The target is a BON domain-containing protein from Nitrospirillum amazonense.

Target sequence: MPRLPEVPLAFVVSAALRRHSLLSLQWLSVSGTGSEVTLRGRVDNWPLRTLAEHIAWAVPGVARVHNLVDVEP

Starting nanobody, numbered sequentially along the chain: QVQLQESGGGLVQAGGSLRLSCAASGTTFSIPLMGWYRQAPGKEREFVAAIDFDGKTVYADSVKGRFTISRDNAKNTVYLQMNSLKPEDTAVYYCAVVIFDAGGFYLYDYWGQGTQVTVSS

Computed backbone of the complex, before any changes:
């Protein structure tokens, strides 16, 4: 994978989640410091919660993901 | 197939201004993230500014207050307005974008060829 820009990782993860076709209607927020990101919000089902975490891990430089996203059917 | 075309570089006196542009072509996908990097001779490439699809921005401390990033989503174009330029801003400026693959599982970054900015004292 080509190297992504050296922006704050929470900014990159947030940008990616907001433009993902399956997650654009979900309420998600991202925070974090250094190489650690925290996901919060609500999604409709468990596969969407797992997908949000997968996308966070897909950002180069992410070393830890704290998934605090709630599932509310 | 994704292509980035930078323009707007050149020679300018210290205290002057330049506006860089970068147009992305070869994709029909929305572009979550666009940004600018720079590389001075003998130094590592460094982050300058980034902007997401909704207009949220982040800047390197060294340019904050002097540079403004913006984008036109209809044209897939990102801009960098550089004011109060200093000799230390002399570098090749690179446009970069981050795009999802067709399946939405991978992120790819694409880079332009760069445009030279030279600030004389």
């Amino acid at each position: 994978m080509p190297r992504l820009p050296e922006v704050p990782l929470a900014f990159v993860v947030s940008a990616a989640l907001r433009r993902h076709s399956l997650l654009s209607l979900q309420w998600l927020s991202v925070s974090g410091t250094g190489s650690e990101v925290t996901l919060r919000g609500r999604v409709d089902n468990w596969p969407l919660r797992t997908l949000a975490e997968h996308i966070a891990w897909a950002v180069p430089g992410v070393a830890r993901v704290h998934n605090l996203v709630d599932v509310e059917p | 197939q994704v292509q980035l075309q930078e323009s707007g570089g050149g020679l300018v006196q210290a205290g002057g201004s330049l506006r860089l542009s970068c147009a992305a072509s070869g994709t029909t996908f929305s572009i979550p993230l666009m940004g600018w990097y720079r590389q001075a001779p003998g130094k590592e490439r460094e982050f300058v500014a980034a902007i997401d699809f909704d207009g949220k921005t982040v800047y390197a401390d060294s340019v904050k207050g002097r540079f403004t990033i913006s984008r036109d989503n209809a044209k897939n174009t990102v801009y960098l307005q550089m004011n109060s330029l200093k000799p230390e801003d002399t570098a090749v400026y690179y446009c970069a974008v981050v795009i999802f693959d067709a399946g939405g599982f991978y992120l790819y970054d694409y880079w332009g060829q760069g445009t030279q900015v030279t600030v004389s004292s």

All structures and binding effects here are computed, not measured.

## Variant 1

Good or bad for binding: L to I at position 33, in CDR1?

Result: Good, as predicted binding improves. I33 keeps leucine's contacts with the target's F11 and V12 and adds A15, so its branching may suit this hydrophobic helix face better. This becomes the reference, the best design so far.

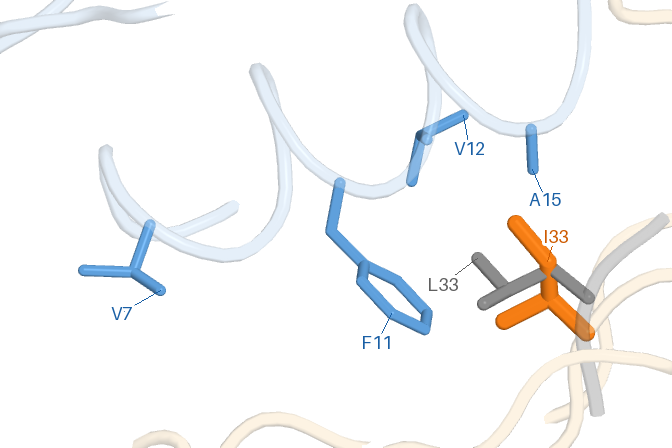
L to I at 33 (old side chain gray, new orange), with target V7, F11, V12 and A15 in blue. The close-ups each come from a single predicted structure, whose polar contacts are dashed; the text goes by what most predictions agree on, which may be fewer bonds.

## Variant 2

Is V to I at position 98, in CDR3, tolerated without loss of affinity?

Result: Yes, and predicted affinity even improves. Valine has no steady contact in the reference, whereas isoleucine reaches the target's L4 and V12, plausibly filling a hydrophobic gap. I98 is carried forward.

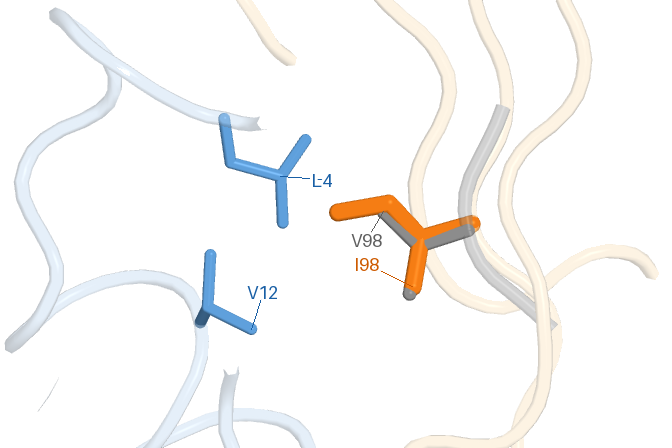
V to I at 98, with target L4 and V12.

## Variant 3

How does pairing S to T at position 30 (CDR1) with F to Y at 100 (CDR3) affect binding?

Result: Unfavourably: modelled binding suffers. T30 loses serine's hydrogen bonds to the target's R19. Y100 hydrogen-bonds to the backbone of target V12 and A16 but gives up packing against V12 and A15. Either could be responsible; neither is kept.

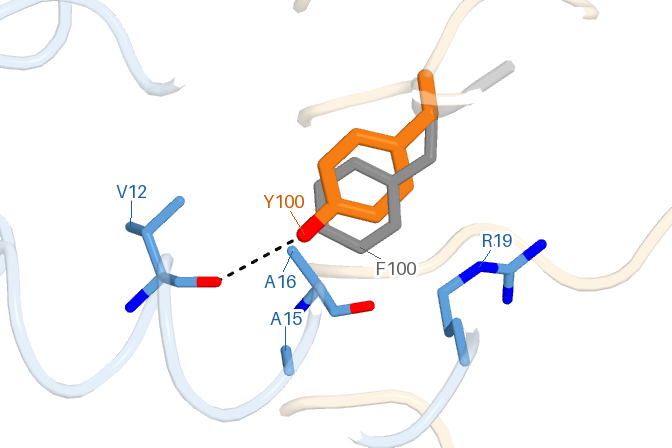
F to Y at 100, with target V12, A15, A16 and R19.

## Variant 4

Good or bad for binding: K to T at position 56, in CDR2?

Result: Predicted to be bad. Lysine lies against the target's R18, which the shorter threonine only grazes, and the binder's F53 loses target A15 and R18. Length may matter here, so K56 stays.

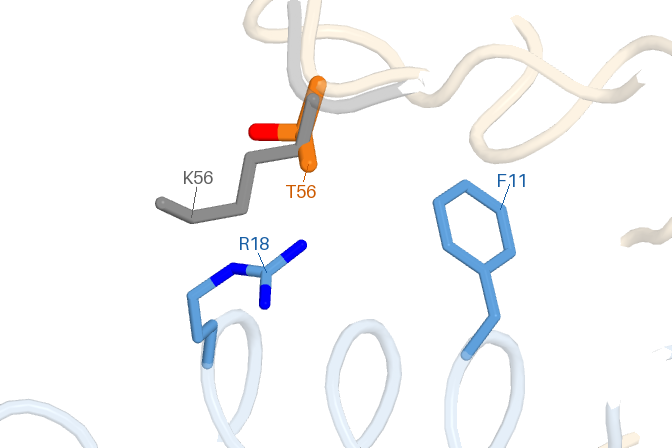
K to T at 56, with target F11 and R18.

## Variant 5

Is Y to W at position 106, in CDR3, tolerated?

Result: No, predicted affinity falls. Tyrosine rests against the target's L4, V59 and P60, while tryptophan finds no steady contact, perhaps fitting poorly in this pose. The binder's F105 also loses target I55 and A58. The reference stands.

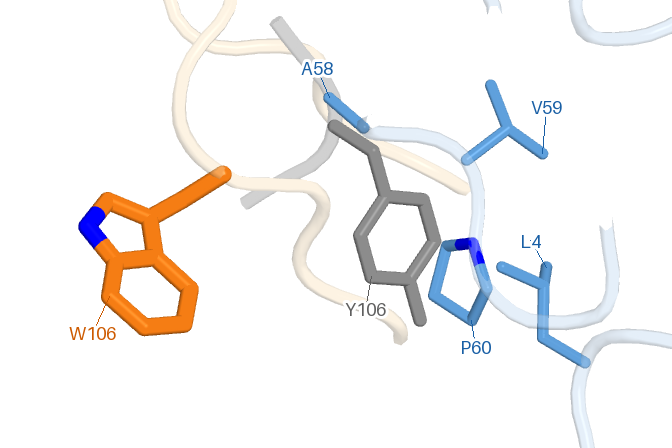
Y to W at 106, with target L4, A58, V59 and P60.

## Variant 6

What is the effect of S to N at position 30?

Result: Neutral: computed binding is about the same. Asparagine loses serine's hydrogen bonds to the target's R19, suggesting they contribute little, as is common where water competes. S30 stays.

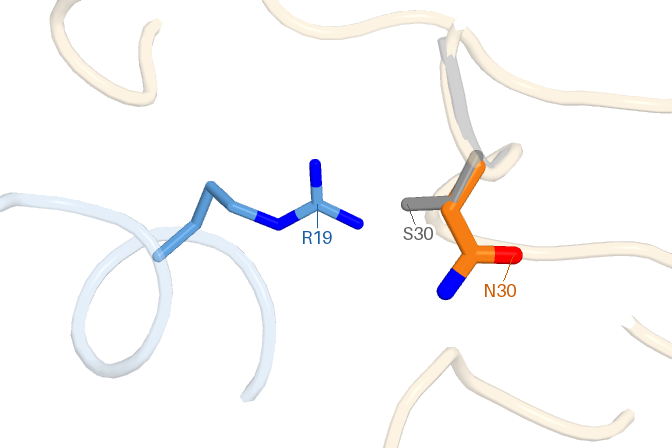
S to N at 30, with target R19.

## Variant 7

Good or bad: F to M at position 100 with G to Q at 104, both in CDR3?

Result: Bad, by prediction. M100 keeps the target's A16 and gains H20, but loses V12, A15 and R19. Q104 hydrogen-bonds to target H20 and S21, where glycine had little contact. These bonds may not repay the lost aromatic packing. Both are dropped.

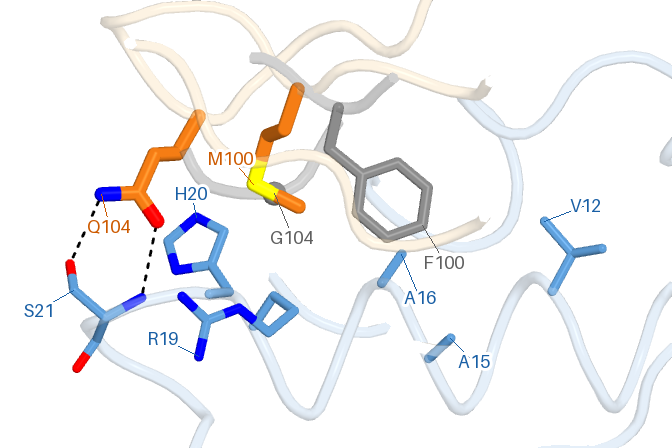
F to M at 100 and G to Q at 104, with target V12, A15, A16, R19, H20 and S21.

## Variant 8

Does affinity survive T to S at position 57 (CDR2) with D to E at 109 (CDR3)?

Result: No, predicted affinity declines. Either residue at 57 only brushes the target's F11. The longer E109 gains packing against target R3 and L4 and a hydrogen bond to L4's backbone. The contacts do not explain the decline, and the reference stands.

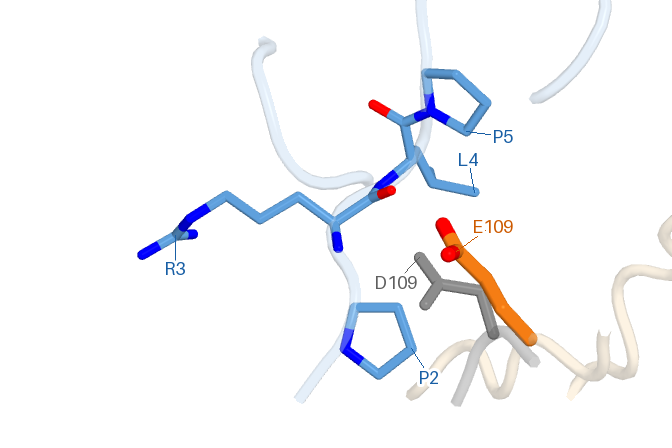
D to E at 109, with target P2, R3, L4 and P5.

## Variant 9

How would you characterise F to W at position 53 and K to D at 56, both in CDR2, with Y to V at 106?

Result: Strongly unfavourable in the model, which cannot place the binder reliably. In the reference, F53 meets the target's A15, R18 and R19, K56 meets R18, and Y106 meets L4, V59 and P60. With all disturbed together, none can be singled out or kept.

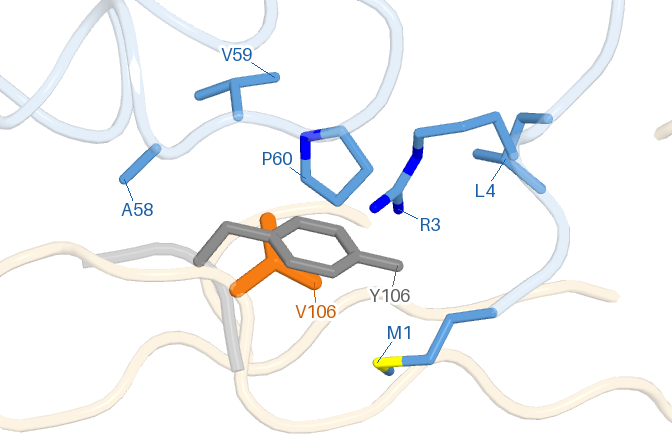
Y to V at 106, with target M1, R3, L4, A58, V59 and P60.

## Variant 10

Good or bad: V to P at position 58 (CDR2), with G to P at 103 and F to V at 105 (CDR3)?

Result: Very bad for predicted binding, with no trustworthy pose. In the reference, V58 contacts the target's P8 and F11, G103 skims H20 and I55, and F105 covers L51, H54, I55 and A58. Prolines may distort the backbone while valine covers less surface. All are discarded.

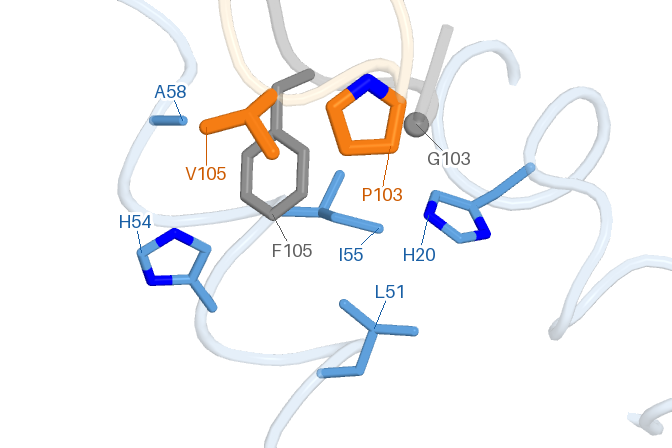
F to V at 105 and G to P at 103, with target H20, L51, H54, I55 and A58.

## Variant 11

Is D to V at position 52, in CDR2, tolerated?

Result: No, predicted affinity drops sharply and the pose becomes uncertain. Aspartate sits against the target's F11 and forms a salt bridge with R18. Uncharged valine cannot form that bridge, which probably anchors CDR2. D52 stays.

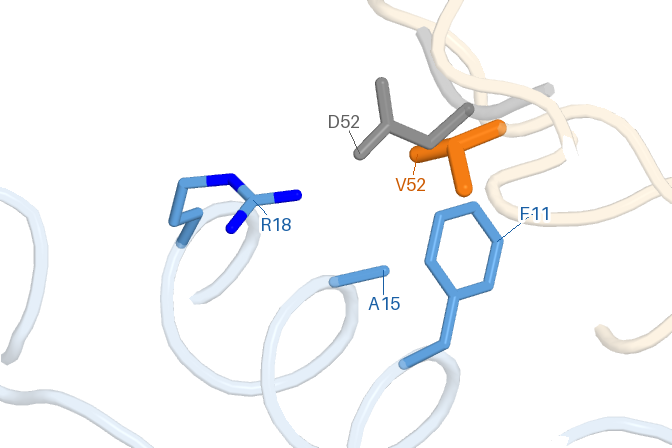
D to V at 52, with target F11, A15 and R18.

## Variant 12

What follows from G to R at position 104 with L to F at 107, in CDR3?

Result: A favourable change: modelled binding improves, and the pose shifts. R104, like glycine, makes little contact. Where leucine had no steady partner, F107 spans the target's L4, V12, A16, A58, V59 and P60. That hydrophobic packing is a plausible cause, though this pair alone cannot show it. Both enter the reference.

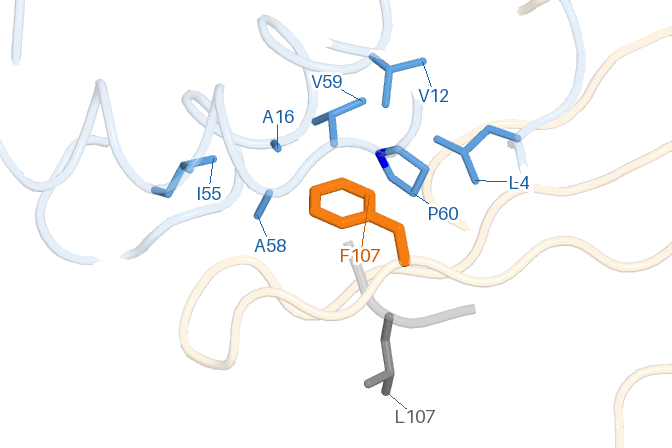
L to F at 107, with target L4, V12, A16, I55, A58, V59 and P60.

## Variant 13

Good or bad: A to S at position 102, in CDR3?

Result: Predicted to be very bad. In the shifted pose, alanine tucks against the target's A16, H20 and I55, and serine holds none of them. A hydroxyl is probably costly in this largely nonpolar spot. A102 stays.

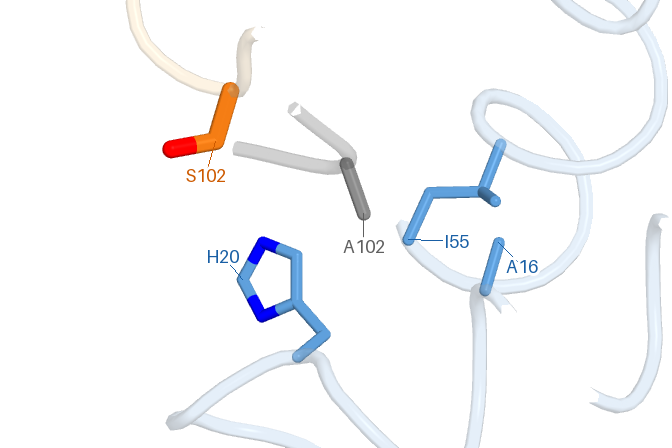
A to S at 102, with target A16, H20 and I55.

## Variant 14

Is D to S at position 109 tolerated?

Result: Yes, with predicted affinity essentially unchanged. Both residues touch the target's P5, so the charge appears dispensable. With nothing gained, D109 remains.

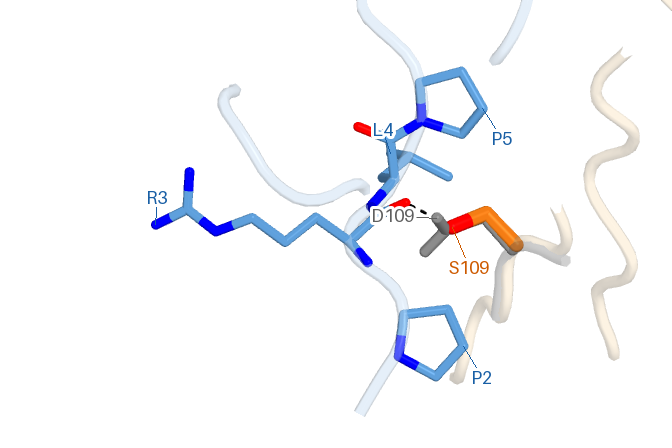
D to S at 109, with target P2, R3, L4 and P5.

## Variant 15

What is the effect of returning F to L at position 107?

Result: Strongly unfavourable for computed binding. Of phenylalanine's broad patch on the target, leucine retains only P60, and the binder's A102 loses target A16 and H20. Since R104 is still present, this isolates the ring's importance in this reference. F107 stays.

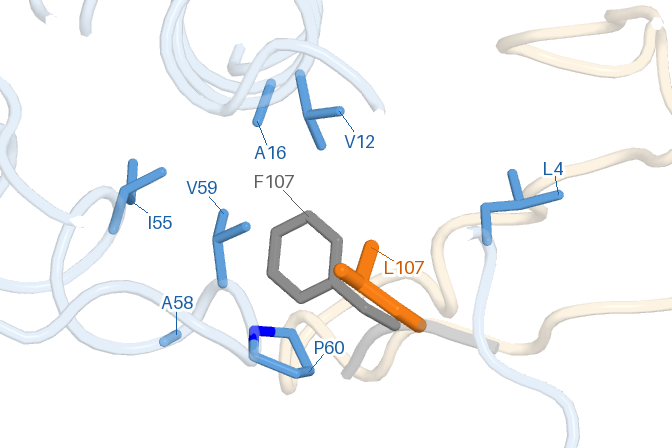
F to L at 107, with target L4, V12, A16, I55, A58, V59 and P60.

## Variant 16

Good or bad: P to L at position 32 (CDR1), with F to I at 105 and Y to R at 106 (CDR3)?

Result: Good, according to the prediction. L32 extends proline's contact with the target's R19 to A15 and A16. I105 keeps target H54 and I55 but releases L51 and A58. Tyrosine at 106 no longer has a steady contact, nor does arginine. Leucine's wider reach may help, but no substitution is isolated. All three join the reference.

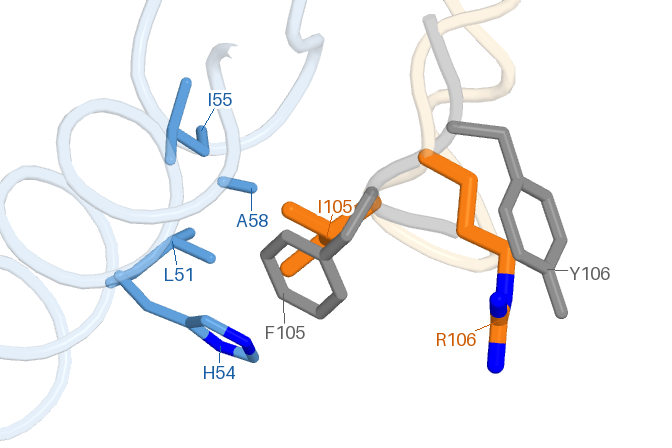
F to I at 105 and Y to R at 106, with target L51, H54, I55 and A58.

## Variant 17

Are I to G at position 31 (CDR1), A to Y at 50 (CDR2) and F to L at 100 tolerated together?

Result: No, much predicted affinity is lost. Position 31 has no steady contact either way, and Y50 gains packing on the target's F11. L100 keeps target A16 but loses R19, H20 and I55. The missing ring may matter, as could crowding at 50 or a looser CDR1. None is kept.

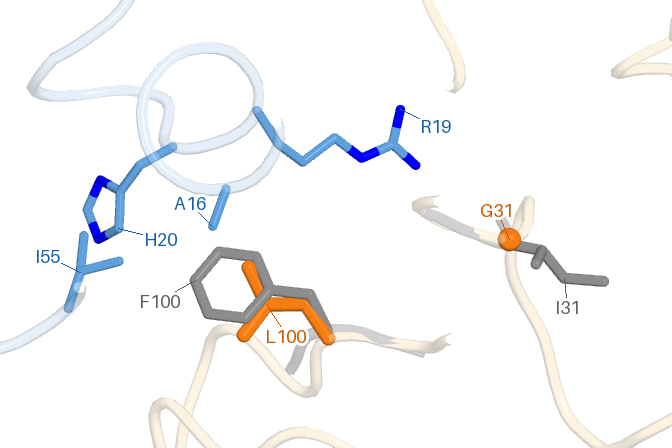
F to L at 100 and I to G at 31, with target A16, R19, H20 and I55.

## Variant 18

What does V to P at position 58 do on its own?

Result: It is strongly unfavourable for modelled binding. Proline keeps the target's F11 but loses P8, and the binder's S30 and F100 lose target R19. Lacking a backbone NH, proline may disrupt the strand here. V58 stays.

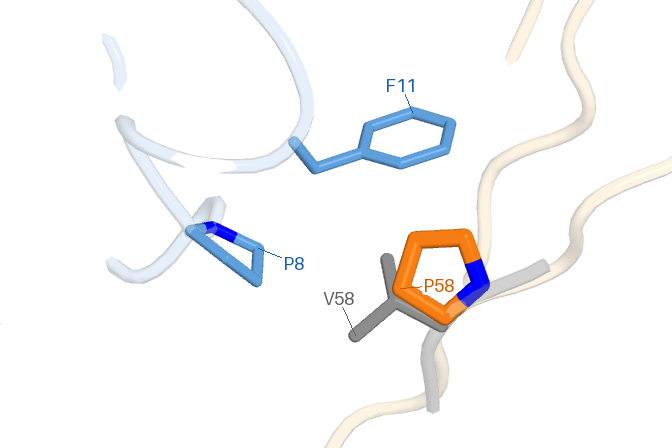
V to P at 58, with target P8 and F11.

## Variant 19

Good or bad: F to G at position 107 with D to P at 109?

Result: Very bad, by prediction. Glycine abandons the target's V12, A16, A58, V59 and P60, while P109 reaches L4, where aspartate had no steady contact. The binder's I105 also loses target H54 and I55. Removing the ring likely hurts, as in variant 15, though proline may contribute. The reference stands.

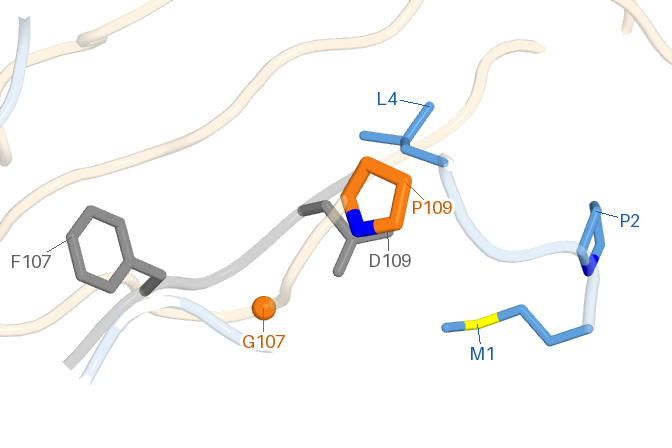
F to G at 107 and D to P at 109, with target M1, P2 and L4 and the old binder overlaid on the new pose.

## What the target wants

The best design is variant 16, predicted to bind far better than the start, with a confidently modelled interface: QVQLQESGGGLVQAGGSLRLSCAASGTTFSILIMGWYRQAPGKEREFVAAIDFDGKTVYADSVKGRFTISRDNAKNTVYLQMNSLKPEDTAVYYCAVIIFDAGRIRFYDYWGQGTQVTVSS

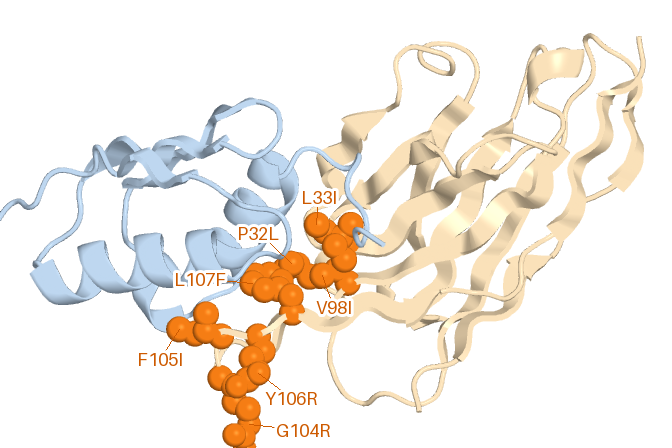
The final complex, target pale blue and binder pale orange, with side chains changed from the start as orange spheres.

The predictions favor hydrophobic coverage of the target's helices and adjoining loops. The binder's F107 bridges target V12, A16 and A58 to P60, while I33 and I98 cover the region around target V12. Binder V58 meets target P8 and F11, and position 102 prefers small, nonpolar alanine. F100, L32 and I105 extend the packing, though none was tested alone.

Around the target's R18, the predictions favor an acidic binder residue at 52 and the long lysine at 56, alongside F53 and a further salt bridge from D54. Binder positions 30 and 109 allow some variation.

They argue against shrinking 107, a hydroxyl at 102, proline at 58, removing the charge at 52 and, in the earlier pose, tryptophan at 106. Extra hydrogen bonds do not by themselves ensure better predicted binding.